The starting design is a 63-residue minibinder that lays two helices against an acetyltransferase from Bacillota and runs its C-terminal tail across an adjoining part of the surface.

Target sequence: MEDKLEYKITYGKENFTDARLIRQHVFVEEQGFENEFDEIDEYAYHLVIYQNDKAIATGRMYEKDQETMILGRIATIKECRKIGLGSKIVLRLENEAKQLGYITTQLSAQQRAQGFYEKLGYQTQGEVYYDEWCPHVTMEKLL

Starting binder sequence: QPERITEAEKDEIRRDNARAPRRTVARMRAAGSSDAEIERFLRKAQAHLREFLADGKDFEHTR

The two are predicted to dock like this:
């Protein structure tokens, strides 16, 4: 088998446990964000990638308007980084958004992730702004 | 993947992050944030910027 990866997408809080745990480890414990979990989780689609029944990466998306899906909360467990899982999450969410009829994906990238998203075809929109202590840029891609 | 931020890129990041915190502080003040809250924001933002400039640019996480 090429990847031995399993992709699961759920809506809202259904089977949210694995996504929540990855985000807790990465964004709260590792990076120090204080307001990680929000009401958007109740109406977002959550993607989790599994390898041998272990949850190893996650991301979410939710509607901004009829044309645009917002991607966010993209995280990979520490031991599985730098092997393309972030790209797999983003590209799978883009494909799902396209299948649902959206023509644009937008995201609020940490500025230090800007280069990663540029390689995936995203373009920066506007100037740097802060979410908590962390500089971000809005980035957008036409699907 | 690229591992290091060039000196020219560091200068650009520094310029971007000189203006943006001021806009955030202005919004915090307009919303009634205390001086202590603003100082905490500035301290954490400066610490993060130091780490960002030391670590590299191809970070794959998005909040």
């Amino acid at each position: 088998m090429e990847d031995k990866l399993e992709y699961k997408i759920t809506y809202g809080k259904e089977n949210f446990t694995d996504a929540r745990l990855i985000r807790q480890h990465v964004f709260v414990e590792e990076q120090g964000f204080e307001n990680e979990f929000d009401e958007i989780d109740e109406y977002a689609y959550h993607l989790v990638i599994y390898q041998n029944d272990k949850a190893i990466a996650t991301g979410r998306m939710y509607e901004k308007d009829q044309e645009t899906m917002i991607l966010g909360r993209i995280a990979t467990i520490k031991e599985c980084r730098k092997i393309g899982l972030g790209s797999k999450i983003v590209l799978r969410l883009e494909n799902e958004a396209k299948q649902l009829g959206y023509i644009t994906t937008q995201l609020s990238a940490q500025q230090r992730a800007q280069g990663f998203y540029e390689k995936l075809g995203y373009q920066t929109q506007g100037e740097v702004y802060y979410d908590e202590w962390c500089p971000h840029v809005t980035m957008e891609k036409l699907l | 993947q690229p591992e290091r931020i060039t000196e020219a890129e560091k200068d650009e990041i520094r310029r971007d992050n000189a203006r943006a915190p001021r806009r955030t502080v202005a919004r915090m003040r307009a919303a009634g944030s205390s001086d202590a809250e603003i100082e905490r924001f500035l301290r954490k933002a400066q610490a993060h910027l130091r780490e960002f400039l030391a670590d590299g640019k191809d970070f794959e996480h998005t909040r």

Every structure and outcome here reflects a computed view of the interface, with no laboratory measurement behind it.

The binder's helices sit against target residues Gln111 and Arg112 and the stretch from Glu127 to Pro135, which includes the aromatic rings of Tyr130 and Trp133. The tail pairs its backbone with target Arg73 and Ile74 and ends with the binder's Arg63 among acidic side chains. Each candidate is made from, and compared with, the best design so far, called the parent.

The first candidate carries Ala45→Leu, which on this prediction would make binding weaker. In the parent, this alanine in the second helix rests against target Tyr130 and Trp133. With leucine the binder cannot be placed reliably, so there are no new contacts to read. A reasonable inference is that a methyl group fits beneath these rings and a branched side chain crowds them. Alanine stays.

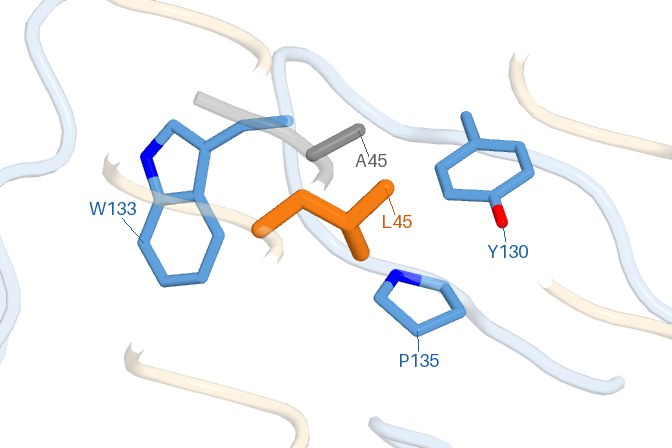
Ala45→Leu is shown with the old side chain in gray, the new one in orange, and target Tyr130, Trp133 and Pro135 in blue. Here and below, any dashes link polar atoms that lie close in one sampled model; the description keeps to bonds found in a majority of the models.

Once Thr24→Tyr and Lys44→Tyr are made together, the predicted interaction with the target is undermined. The parent's Thr24, in the first helix, touches target Tyr130, while Lys44, in the second, forms a salt bridge with target Glu34 and lies against Trp133. The candidate has no trustworthy bound arrangement. Tyrosine cannot replace lysine's charge, and the added rings may be hard to accommodate, but the pair does not show which mutation is responsible. Neither is kept.

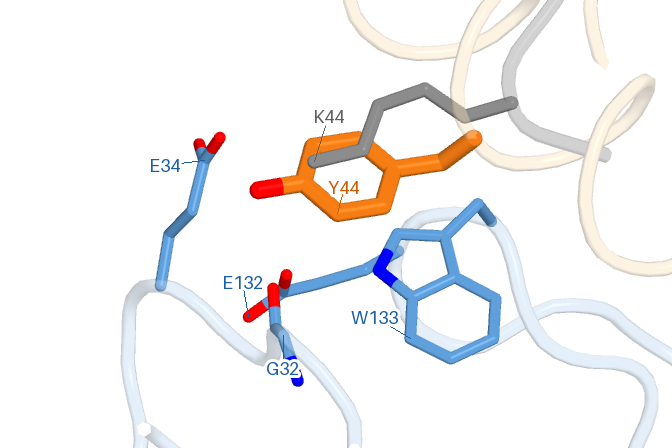
Lys44→Tyr is laid onto the earlier design's pose, near target Glu34, Glu132 and Trp133.

Phe52→Gln is predicted to render the binder less potent at binding than its parent. Phe52, in the second helix, lies against target Gln111 and Arg112, whose side chains offer a ring flat groups and methylene surface despite their polarity. The glutamine variant's position on the target is uncertain, so the loss of this broad packing is only a likely cause. The parent stands.

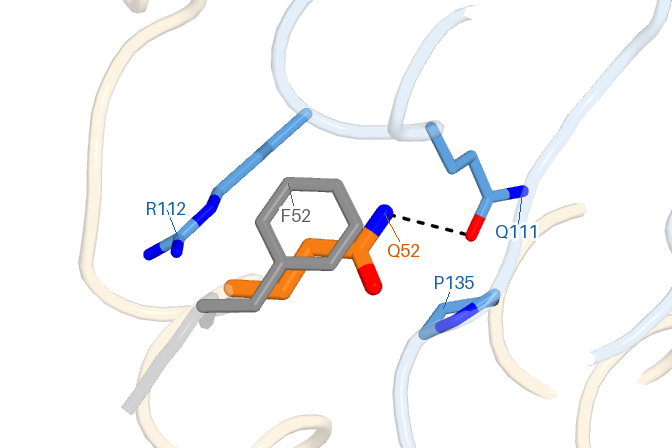
Phe52→Gln appears beside target Gln111, Arg112 and Pro135.

The Phe59→Glu variant shows essentially unchanged binding in the prediction. In the parent's tail, Phe59 contacts target Gln31, Gln110, Arg112 and Ala113, whereas glutamate only grazes Phe116. The binder's His48 also loses target Arg112, and His61 loses hydrogen bonds to target Gln31 and the Thr76 backbone. The contacts do not explain why these losses cost so little. The mutation is not carried forward.

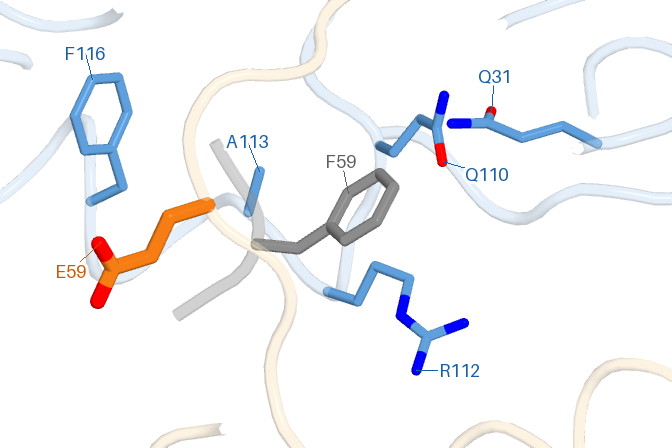
Phe59→Glu is drawn with target Gln31, Gln110, Arg112, Ala113 and Phe116.

On this prediction, Pro21→Phe would make binding much stronger. Both residues pack against target Tyr130 from the first helix, and elsewhere the binder actually gives up Asp16's hydrogen bond to target Gln111 and Asn17's contact with Pro135. The list of partners alone therefore does not account for the gain. Proline lacks the amide hydrogen that a regular helix uses, so replacing it may steady the helix, and phenylalanine may also offer Tyr130 a better aromatic surface. This candidate becomes the parent.

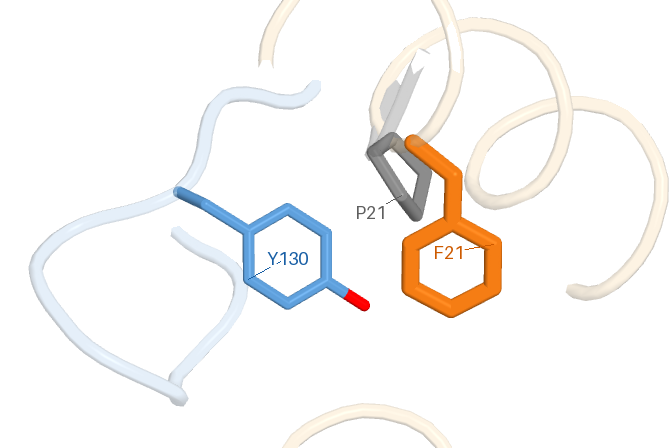
Pro21→Phe is shown next to target Tyr130.

With Glu60→Trp made, the modelled interaction remains about as it is in the parent. There, Glu60 in the tail hydrogen-bonds to the backbone of target Gly86 and touches Phe116. Tryptophan spreads over target Ile74, Ala75, Thr76, Gly86, Ile89 and Phe116, and its backbone bonds to Tyr117. The binder's Thr62 gains contact with target Ser108, while Asp58 loses a salt bridge to target Lys119. The added packing may simply offset the lost polar interactions. Glu60 is retained.

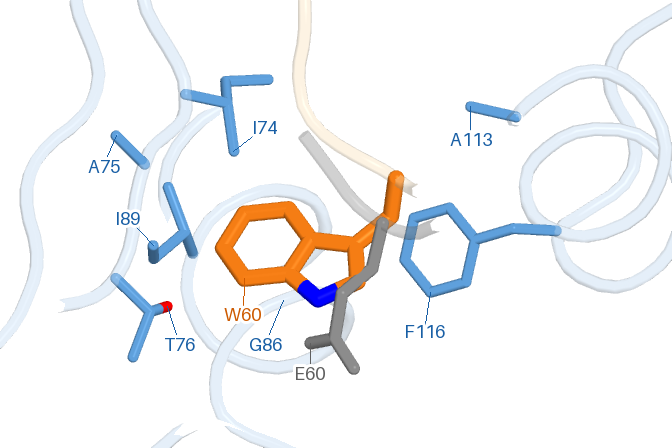
Glu60→Trp appears among target Ile74, Ala75, Thr76, Gly86, Ile89 and Phe116.

Together, Asp16→Gln and Thr62→Ser are expected to make the binder more potent at binding the target. In the first helix, Gln16 keeps aspartate's contact with target Val128 and adds a hydrogen bond to Gln111, plausibly through its longer reach. In the tail, Ser62 preserves the backbone pairing with target Arg73 and Ile74 and the packing against Tyr117. It trades a hydrogen bond to Tyr117 for one to the Ser108 backbone and also nestles against Ile74. Either mutation could supply the benefit, and both pass into the new parent.

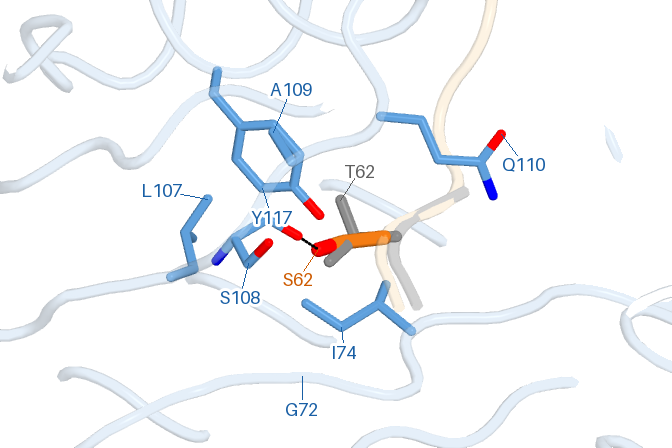
Thr62→Ser is drawn with target Ile74, Ser108, Tyr117 and their neighbours.

The Ser62→Asn variant shows about the same predicted binding as its parent. Asparagine keeps serine's interactions, adds packing against target Ala109, and makes further hydrogen bonds to the backbones of Ala109 and Gln110. An amide must shed water to form such bonds, which may be why they bring no net advantage. Serine stays.

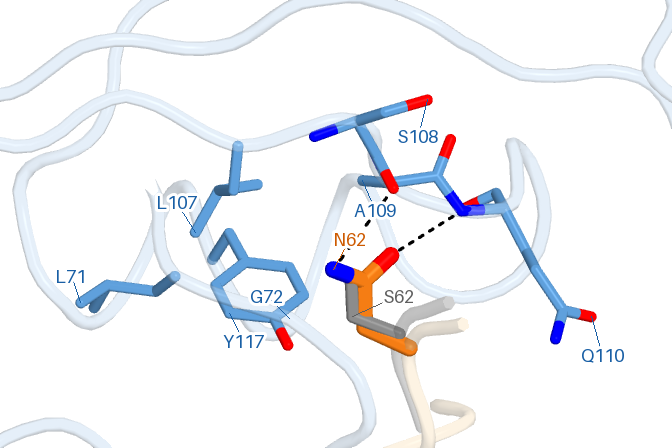
Ser62→Asn is shown near target Ser108, Ala109, Gln110 and Tyr117.

As computed, Glu39→Arg combined with Ser62→Gly would make binding little different. Position 39, in the second helix, has no lasting contact with the target with either charge. Gly62 retains only the backbone pairing with target Ile74, giving up serine's packing and its bonds to Arg73 and Ser108. Unless the mutations compensate for each other, this suggests that the side chain at 62 contributes modestly at most. Neither is adopted.

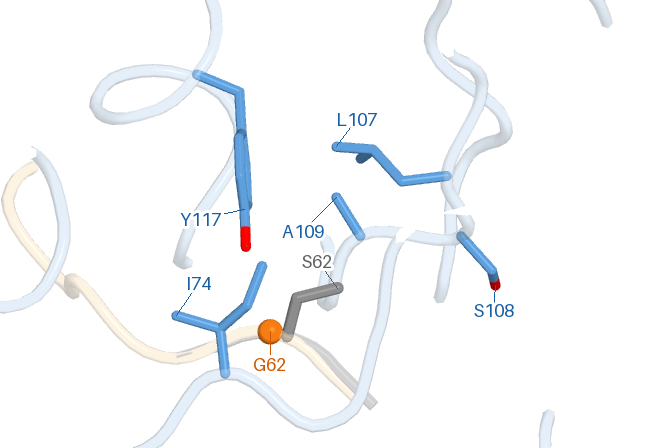
Ser62→Gly appears with target Ile74, Leu107, Ser108, Ala109 and Tyr117.

After Glu3→Asp, the predicted interaction is preserved at about the parent's level. Glu3, in the binder's N-terminal loop, forms a salt bridge with target Lys119, and the shorter aspartate holds no persistent contact. A charge pair on a loop is often worth little when water competes for both partners, which could apply here. The parent is unchanged.

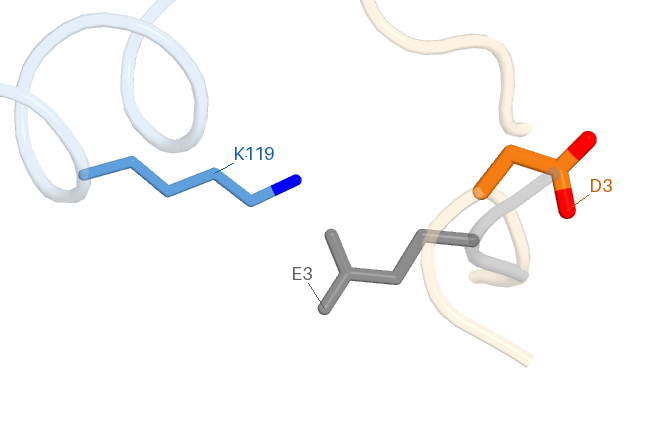
Glu3→Asp is drawn with target Lys119.

Ile5→Tyr is predicted to render the binder more potent at binding than its parent. Isoleucine, also in the N-terminal loop, makes no consistent contact, and tyrosine only brushes target Arg112. Elsewhere, the binder's Phe52 gains target Pro135 and Asp58 forms a salt bridge with target Lys82, while Glu3 loses its bridge to Lys119. With so little direct contact, the benefit may come from a small change in how the binder sits. Tyr5 is carried forward.

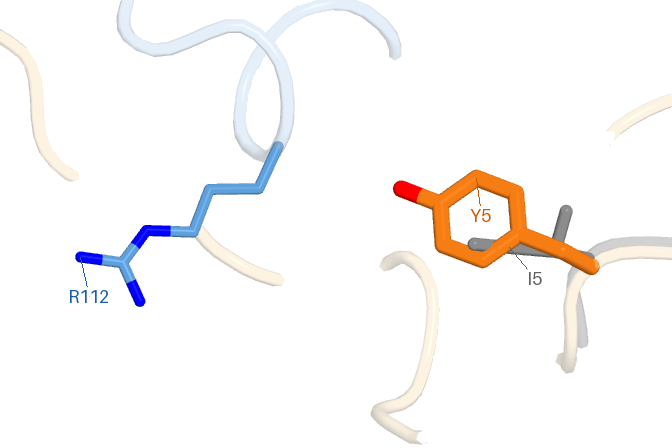
Ile5→Tyr is shown with target Arg112.

The Gln16→Phe variant shows reduced binding in the prediction. Glutamine hydrogen-bonds to target Gln111 and rests against Val128, whereas phenylalanine cannot make that bond and scarcely reaches the valine. The ring apparently sacrifices a polar interaction without finding useful packing in exchange. Gln16 remains.

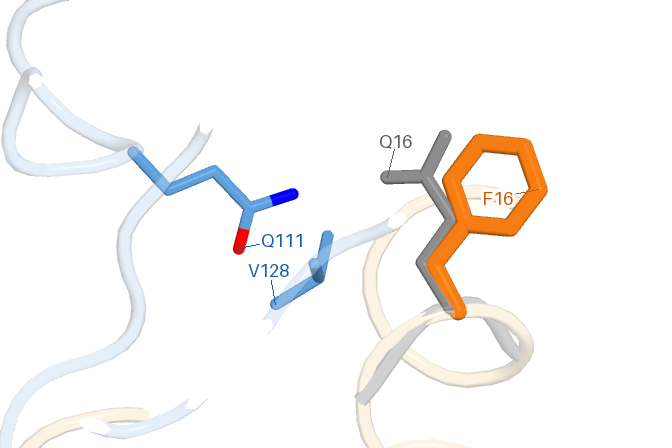
Gln16→Phe appears beside target Gln111 and Val128.

On this prediction, His48→Phe together with Phe52→Gln would weaken binding. In the second helix, Phe48 keeps histidine's contacts with target Arg112, Trp133 and Pro135 and adds Cys134. Gln52 hydrogen-bonds to target Gln111 and still touches Arg112, but loses the ring's packing against Gln111 and Pro135. The binder's Asn17 also stops packing against target Tyr130. Since Phe52→Gln alone is unfavorable in the starting design, it is the likelier cause, though the separate effect of Phe48 is unknown. Both are dropped.

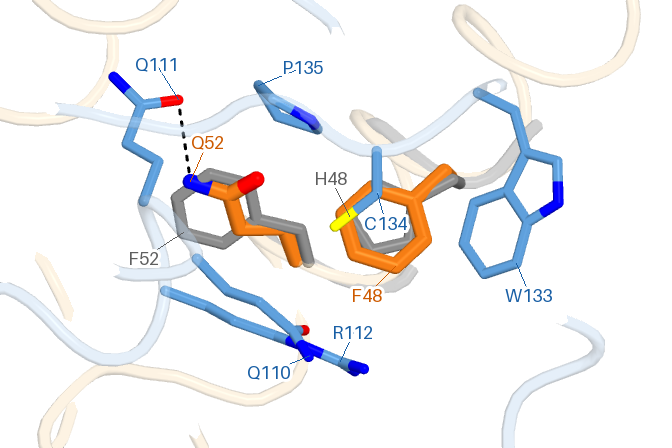
His48→Phe and Phe52→Gln are drawn with target Gln111, Arg112, Trp133, Cys134 and Pro135.

Once Phe52→Arg is made, the modelled interaction is severely undermined. Arginine still lies against target Gln111 and Arg112 and adds a hydrogen bond to Gln111, but contact with Pro135 disappears, as does the salt bridge from binder Asp58 to target Lys82. As with glutamine, a hydrogen bond seems a poor substitute for the aromatic ring, and a positive charge beside Arg112 may add to the cost. The parent keeps Phe52.

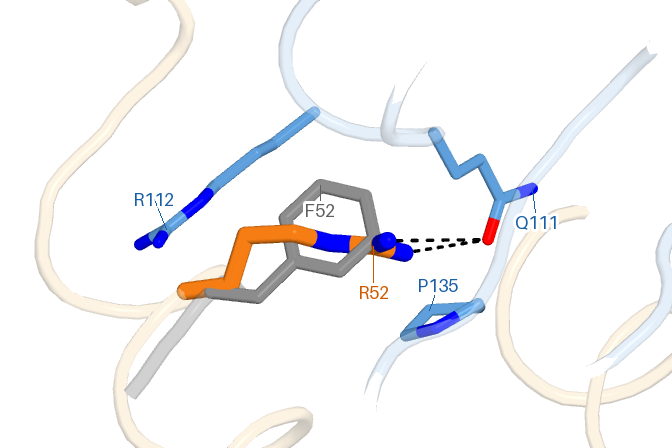
Phe52→Arg is shown against target Gln111, Arg112 and Pro135.

Thr24→His is expected to leave the binder about as potent at binding as its parent. In this parent Thr24 makes only glancing contact with target Tyr130, and histidine packs against it more fully. The binder's Ala20, Phe21, Phe41 and Ala45 already surround that ring, so further contact may have little to add. Threonine is kept.

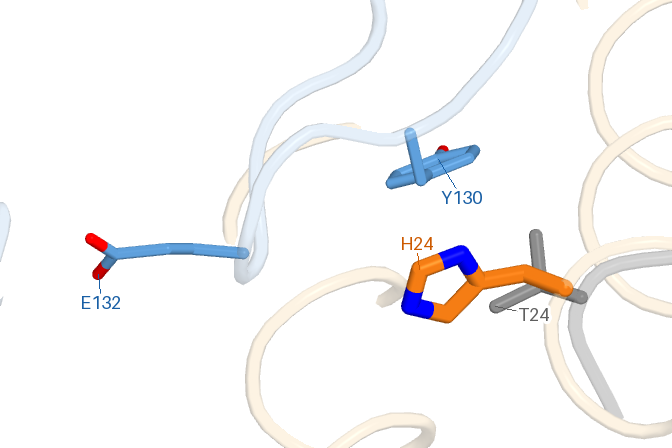
Thr24→His appears near target Tyr130 and Glu132.

The variant with Ala45→Tyr and Glu60→Tyr shows greatly reduced predicted binding. Tyr45 touches target Tyr130 as alanine does, but the binder's Asn17 and Phe21 lose their packing against that ring. Asn17 picks up target Pro135, and binder Arg19 loses its salt bridge to target Glu127. In the tail, Tyr60 replaces glutamate's hydrogen bond to target Gly86 with one to Thr76, contacts Thr76, Gly86 and Phe116, and bonds to Tyr117 through its backbone. Because leucine at 45 is also unfavorable and tryptophan at 60 is tolerated, a plausible reading is that bulk at 45 pushes the first helix off Tyr130, although the pair cannot establish this. Neither mutation is kept.

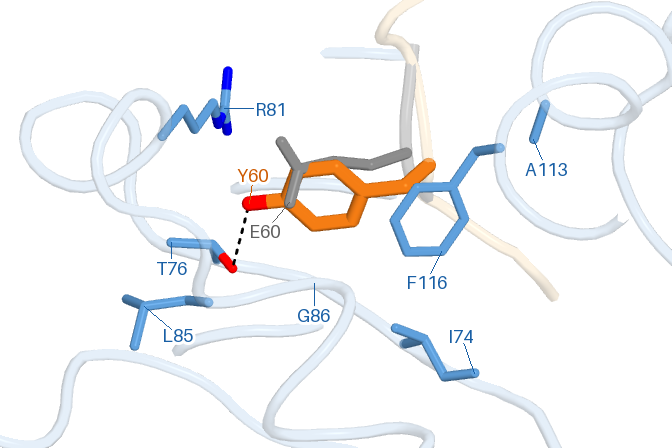
Glu60→Tyr is drawn with target Ile74, Thr76, Gly86, Phe116 and nearby residues.

The best design overall carries Ile5→Tyr, Asp16→Gln, Pro21→Phe and Thr62→Ser. It is predicted to bind far better than the start, and its interface is modelled with confidence.

Final binder sequence: QPERYTEAEKDEIRRQNARAFRRTVARMRAAGSSDAEIERFLRKAQAHLREFLADGKDFEHSR

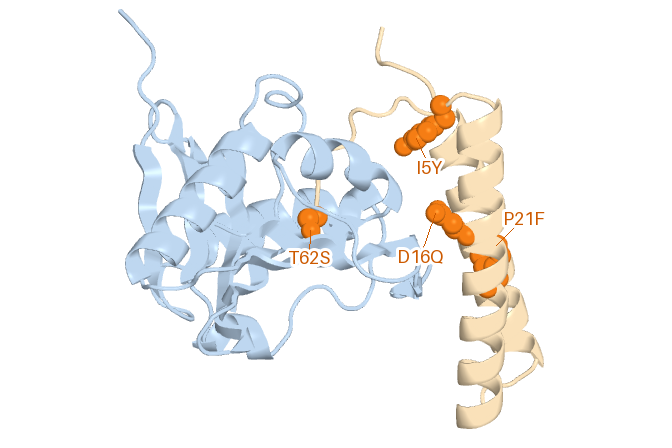
The whole final complex is shown with the target in pale blue, the binder in pale orange, and the side chains that differ from the start as orange spheres.

Against this target, the predictions favor helices that close snugly around its Tyr130, with phenylalanine rather than proline at binder position 21 and a small alanine at 45. They favor an aromatic ring at 52 against target Gln111, Arg112 and Pro135, glutamine over phenylalanine at 16, and tyrosine over isoleucine at 5, perhaps for indirect reasons. Basic binder residues border this core, with Arg19 and Arg23 meeting target Glu127, and Arg40 and Lys44 meeting Glu34, though none is tested alone.

In the tail, the modelled interface includes backbone pairing at 62, His61 against target Val26 and Phe27, and Arg63 among target Glu36, Asp131 and Glu132. His61 and Arg63 are never varied, while positions 59, 60 and 62 tolerate quite different side chains, and extra contacts there do not reliably improve predicted binding. The changes to avoid, on these predictions, are bulk at 45, a polar or positively charged replacement at 52, and paired tyrosines at 24 and 44.